Mutating a minibinder against an ACT domain-containing protein

The target is an ACT domain-containing protein from fabids.

Target sequence: MNLVKMVLLQVTVKTLKKGFLINVLLEKNSPGMLVSVLEAFEELGLDVLDARVSCEDSFQLEAVGRESHKNDSVDAQVVKQAVLQAIKKED

Starting binder: MKKIKKIKLPKEFRIIRKNGKLKLIPEDEYFVLEDENGEEITMGNGPPMTLKELIEFLKKLYEIAEKLQ

All structures and binding effects here are predicted, not measured.

Trial 1. E12K+I16V+G46S is predicted to bind more tightly than the starting design, and all three mutations are carried forward. On the binder strand that pairs with the target's sheet, K12 keeps the contact with target S54 and takes over from binder K11 a salt bridge to target E56. Binder V16 only grazes the target and S46 makes no lasting contact, but no mutation can be credited alone.

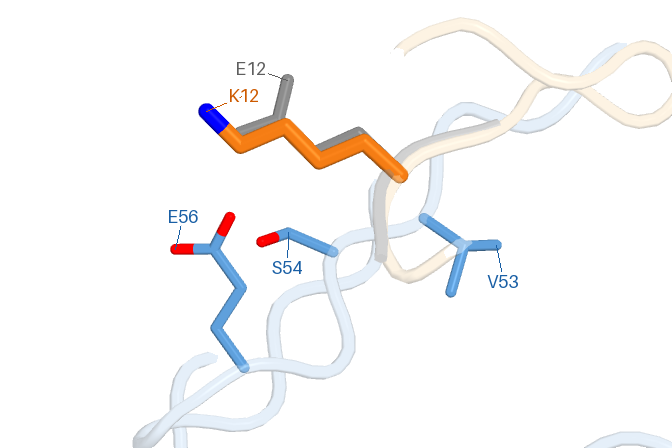
E12K, with the old side chain gray, the new one orange, and target V53, S54 and E56 blue. Throughout, dashed lines are the polar contacts of just the one model drawn; the discussion ignores those that don't recur across predictions.

Trial 2. If tested, V16Y+R17H+L22F+E27Y should fall far behind the best design so far. Binder loop position 27 loses its salt bridge to target R52, and H17 keeps its backbone hydrogen bond but no longer reaches target D47. Binder L51 also parts from target L38 and F41, so the added rings may disturb nearby packing.

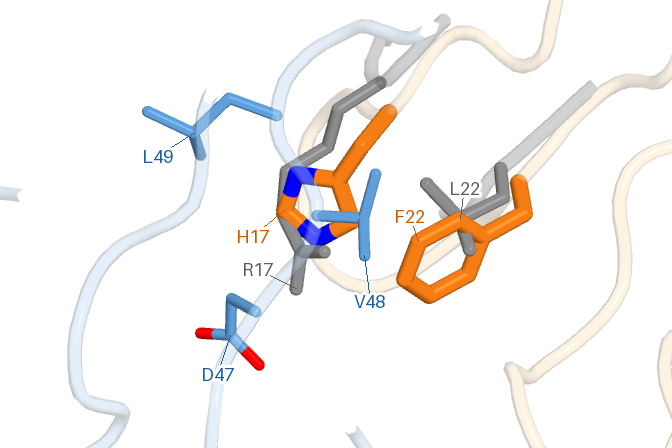
R17H and L22F beside target D47, V48 and L49.

Trial 3. For R17L+E40V+M43G, predicted binding is impaired. Binder L17 still pairs with target L49 but gives up target D47, and binder K12 no longer rests against target E56. Binder positions 40 and 43 make no lasting target contact, though glycine in a strand could loosen the binder's own sheet.

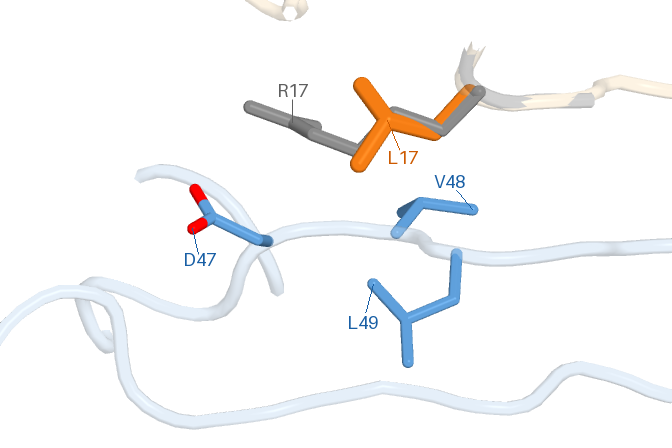
R17L beside target D47, V48 and L49.

Trial 4. Modelling K11Y+F13W+K59Y suggests much poorer binding, with no reliable placement of the binder. Beforehand, binder K11 lies against target E56, F13 against target L34 and V53, and K59 forms a salt bridge with target E39. Three bulkier rings may not fit, but the cause cannot be traced.

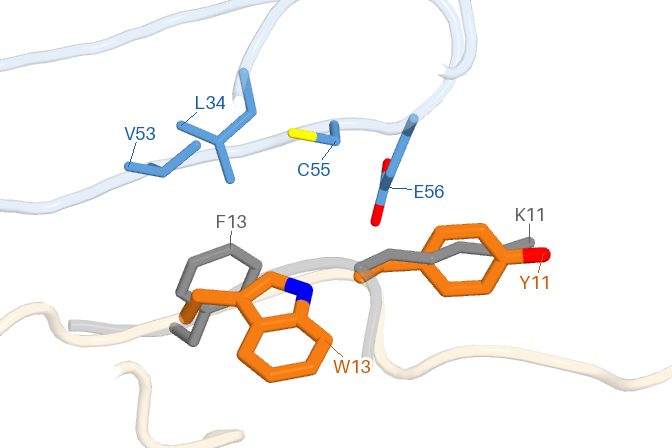
K11Y and F13W with target L34, V53, C55 and E56.

Trial 5. K12E+R14K+L22H is predicted to be on par with the best design so far and is not kept. The salt bridges to target E56 and D50 disappear, as does binder L51's packing with target L38 and F41. Binder H22 stays against target V48 and adds hydrogen bonds to its backbone and to target D47, which may offset those losses.

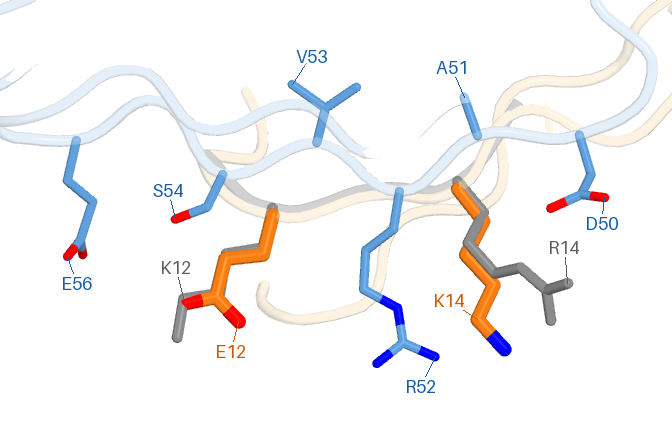
K12E and R14K with target D50, R52, S54 and E56.

Trial 6. L22E+E27K+L58M+K59G should come out far behind the best design so far. The binder loses its salt bridges to target R52 and E39 and its hydrophobic contact from position 22 to target V48. Although M58 still meets target L34, the binder shifts and R17 loses its backbone bond to target L49. Glycine may also weaken the binder's helix.

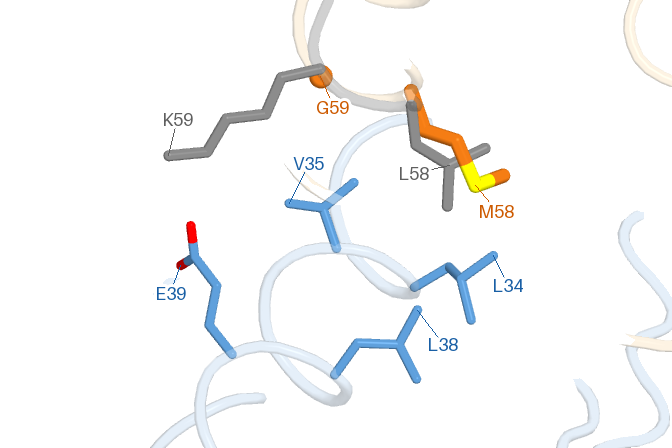
L58M and K59G with target L34, V35, L38 and E39.

Trial 7. With F13T+I15V+L22K+I55T, computed binding is severely impaired, and the model finds no dependable complex. The original side chains cover target L34, V53, A51, V48 and L38. Making them smaller or more polar together probably leaves this nonpolar surface poorly matched.

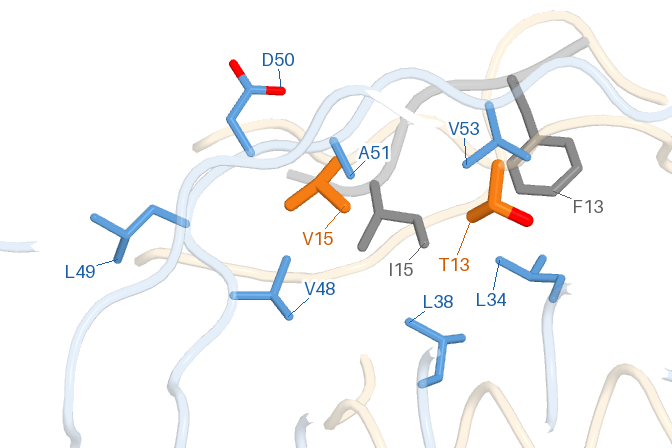
I15V and F13T, laid onto the earlier design's pose, with target L34, L38, A51 and V53.

Trial 8. Calculations on L22F+E27W+I55K point to much poorer binding. On the binder's helix, K55 gains a salt bridge to target E39 and touches target V35, but leaves target L38 and E42. Binder F22 only brushes target V48, and W27 lies against target R52 without the former charge pairing. The new salt bridge seems a poor trade for these losses.

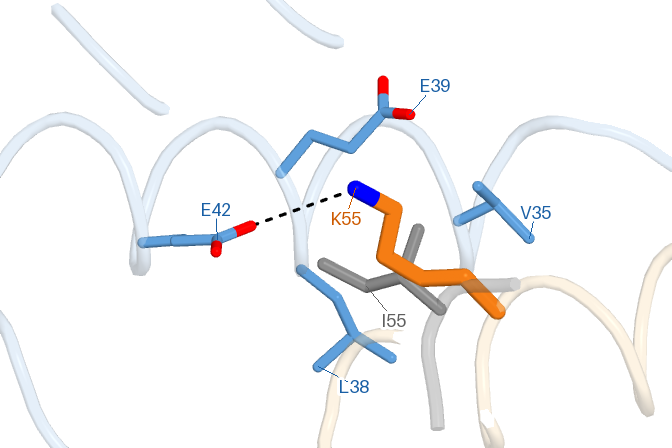
I55K with target V35, L38, E39 and E42.

Trial 9. L9I+R17L+K18E+L61I is predicted to bind more tightly than the best design so far, and all four mutations are carried forward. Binder L17 keeps its backbone bond and packing with target L49, loses target D47, and removes a positive charge near target R66. The other three make no lasting target contact. Less repulsion may help, but R17L also appears in the unfavorable trial 3, so its companions seem to matter.

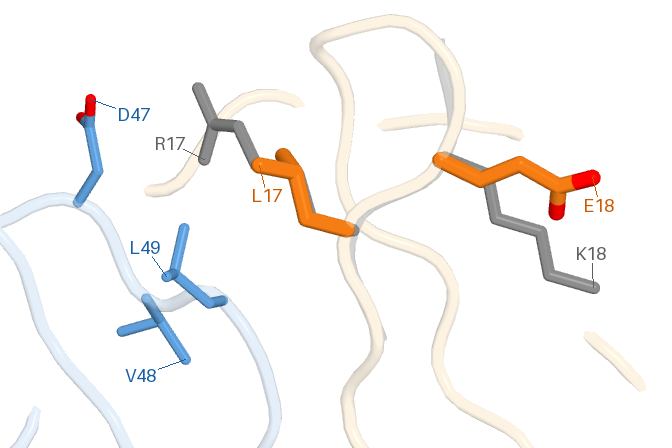
R17L and K18E with target D47, V48 and L49.

Trial 10. If tested, L33I+E40V+E56K should finish level with the best design so far, which stays in place. These binder positions, two in strands and one in the helix, do not engage the target before or after. Even the shift toward positive charge appears to matter little.

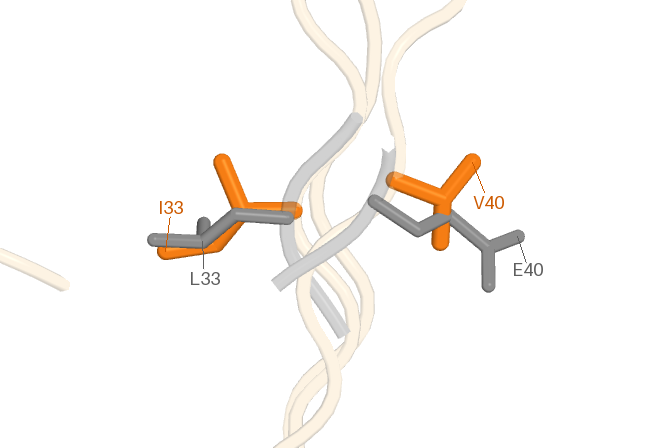
L33I and E40V, with no target residue close enough to draw.

Trial 11. For L17V+L22I+L51S+I55M, predicted binding is strongly impaired. Binder V17 and M55 preserve their contacts, but I22 lets go of target V48. In the binder's helix, S51 replaces packing against target L38, F41 and E42 with a hydrogen bond to E42. Serine is probably too small and polar to cover that patch.

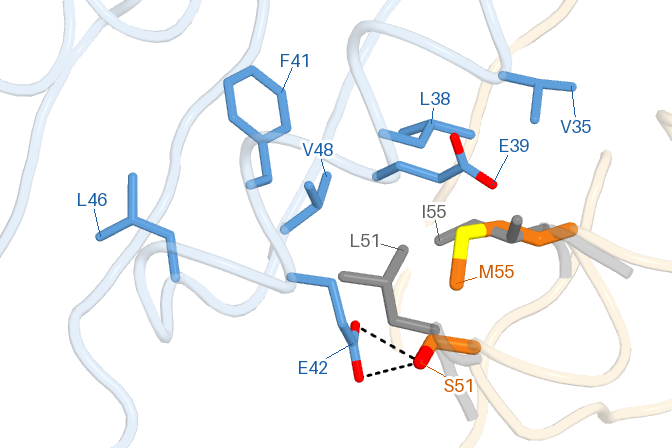
I55M and L51S with target L38, E39, F41 and E42.

Trial 12. Modelling L22Y+L51P+L54M+L58I suggests poorer binding. Binder Y22 hydrogen-bonds to the backbone of target V48, M54 settles against target L38, and I58 reaches target V35 as binder Y62 leaves it. However, P51 merely skims target E42, and losing leucine's packing there may outweigh the gains.

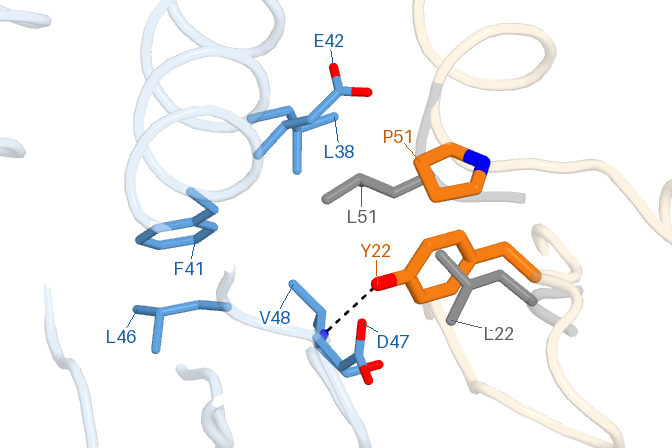
L51P and L22Y with target L38, F41, E42 and V48.

Trial 13. K12I+V16I+L24I+M43S is predicted to bind more loosely than the best design so far. Binder I12 still touches target E56 but loses the salt bridge and the contact with target S54. The other positions hardly meet the target. Since trial 5 tolerates losing that bridge, changes within the binder's own sheet may contribute.

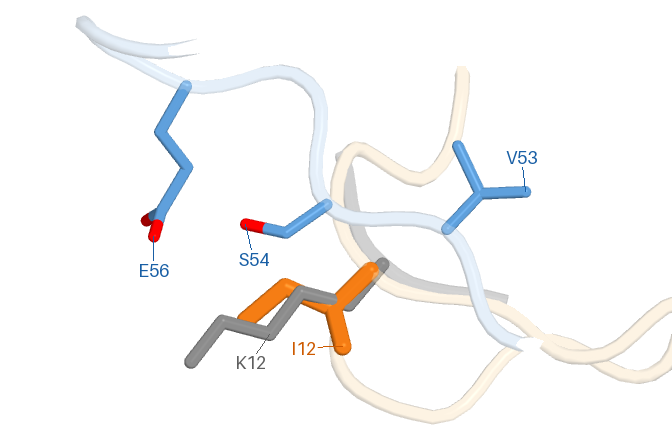
K12I beside target V53, S54 and E56.

Trial 14. F13M+L54E+I55M+L58M should land far behind the best design so far, and its bound arrangement is uncertain. The original residues face target L34, L38 and V53. A charge near target L38, together with three flexible methionines, could disrupt this hydrophobic cluster, though no reliable contacts confirm it.

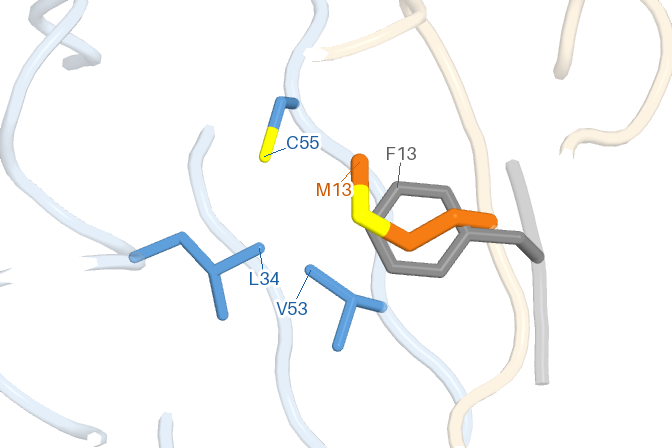
F13M with target L34, V53 and C55.

Trial 15. With L33I+E40V+I41L, computed binding is essentially unchanged, and the variant is not kept. All three sit in binder strands without lasting target contact. The result agrees with trial 10, which shares two of the mutations.

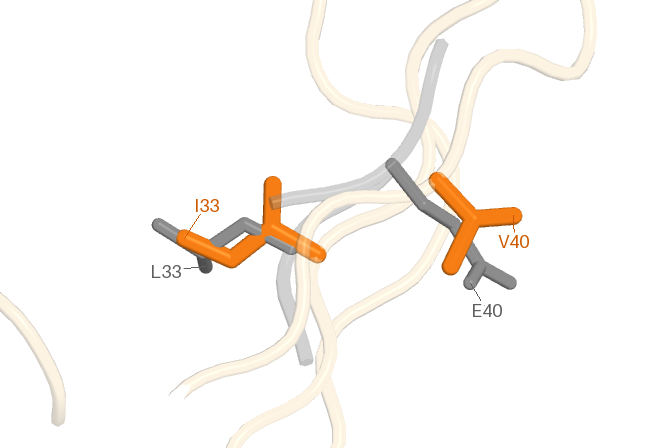
L33I and E40V, with no target residue within drawing range.

Trial 16. Calculations on F13M+I55F+K59I suggest about the same binding, so the best design so far stands. Binder M13 keeps its backbone bond but loses packing with target L34 and V53. F55 retains isoleucine's contacts, and I59 holds target V35 without the salt bridge to target E39. Binder I15 and L54 now press against target L38, perhaps compensating.

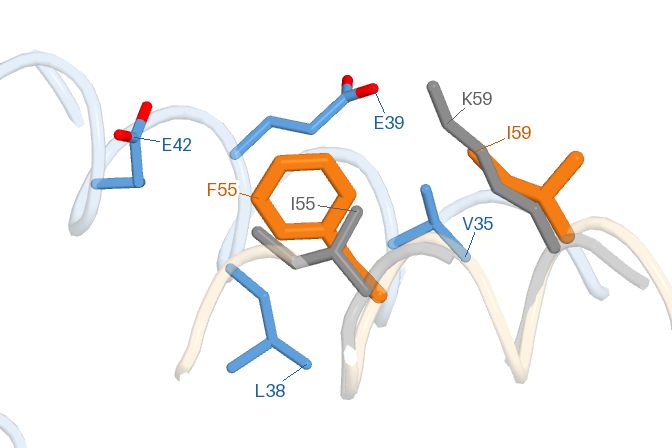
I55F and K59I with target V35, L38, E39 and E42.

Trial 17. I15V+E27K+L51Y is predicted to bind more loosely than the best design so far. Binder V15 keeps its strand pairing, and K27 loses a marginal contact with target R52. Y51 hydrogen-bonds to the backbone of target L38 and trades target F41 for V48. Binder L22, I55 and Y62 all lose packing, suggesting that the larger ring unsettles the fit.

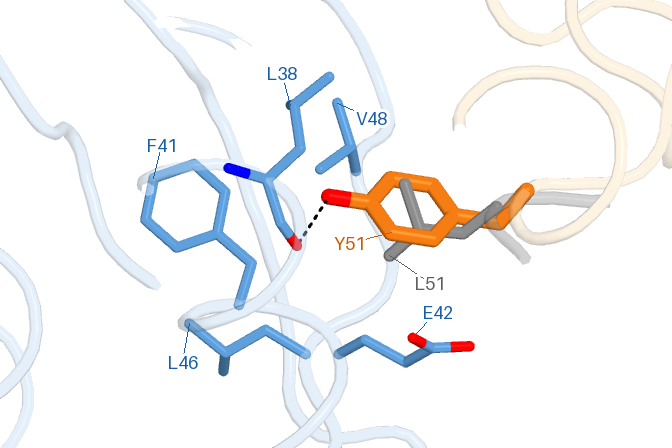
L51Y with target L38, F41, E42 and V48.

Trial 18. If tested, F13Y+R14K+L51Q should trail the best design so far. Binder Y13 preserves phenylalanine's contacts, while K14 loses the salt bridge to target D50 and sits near the like-charged target R52. Q51 exchanges packing for hydrogen bonds to target E42 and the backbone of target L46 and V48. Polar bonds again seem a weak substitute for leucine here.

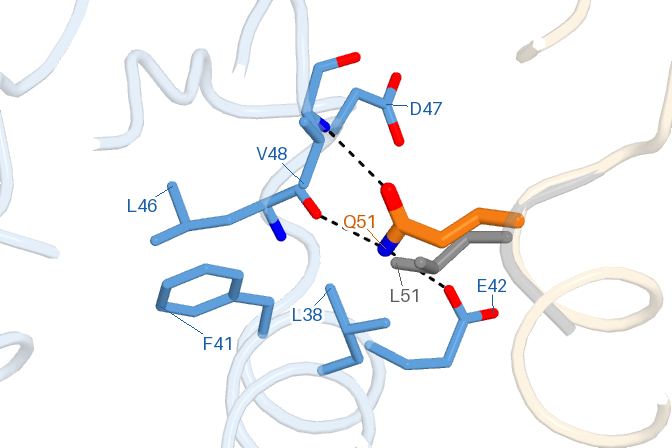
L51Q with target L38, F41, E42, L46 and V48.

The best design overall comes from trial 9 and carries L9I+E12K+I16V+R17L+K18E+G46S+L61I. It is predicted to bind far better than the start, with a confidently modelled interface.

Final binder: MKKIKKIKIPKKFRIVLENGKLKLIPEDEYFVLEDENGEEITMGNSPPMTLKELIEFLKKIYEIAEKLQ

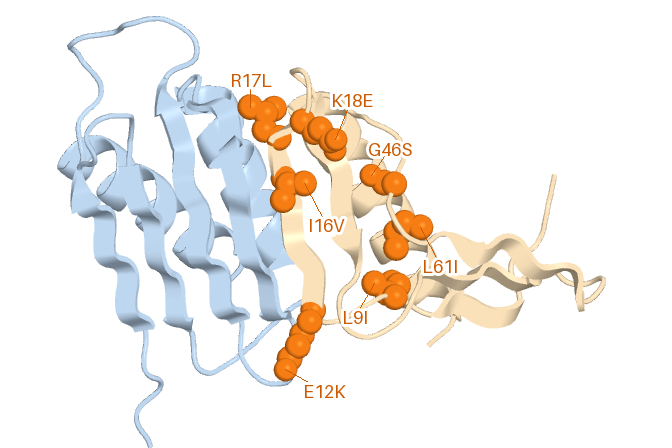
The final complex, with the target pale blue, the binder pale orange, and side chains that differ from the start as orange spheres.

The predictions favor a binder that extends the target's sheet, with backbone hydrogen bonds from binder positions 11, 13, 15 and 17 to target C55, V53, A51 and L49. Along this strand, the best design has hydrophobic F13, I15 and L17, while K12 and R14 complement target E56 and D50. Binder position 22 appears to need a side chain that reaches target V48, as leucine and histidine do.

They also favor hydrophobic cover for the target's helix: binder L51 against target L38 and F41, I55 or F55 against target L38, L58 against target L34, and Y62 against target P31 and V35. Binder K52 and K59 add salt bridges to target E42 and E39, although the latter can be spared in a variant with extra packing.

The predictions disfavor replacing binder L51 or E27, putting polar residues at 54 or 55 or charged ones at 22, and placing glycine in a strand or helix. Every trial combines mutations, so these preferences for single positions remain inferences.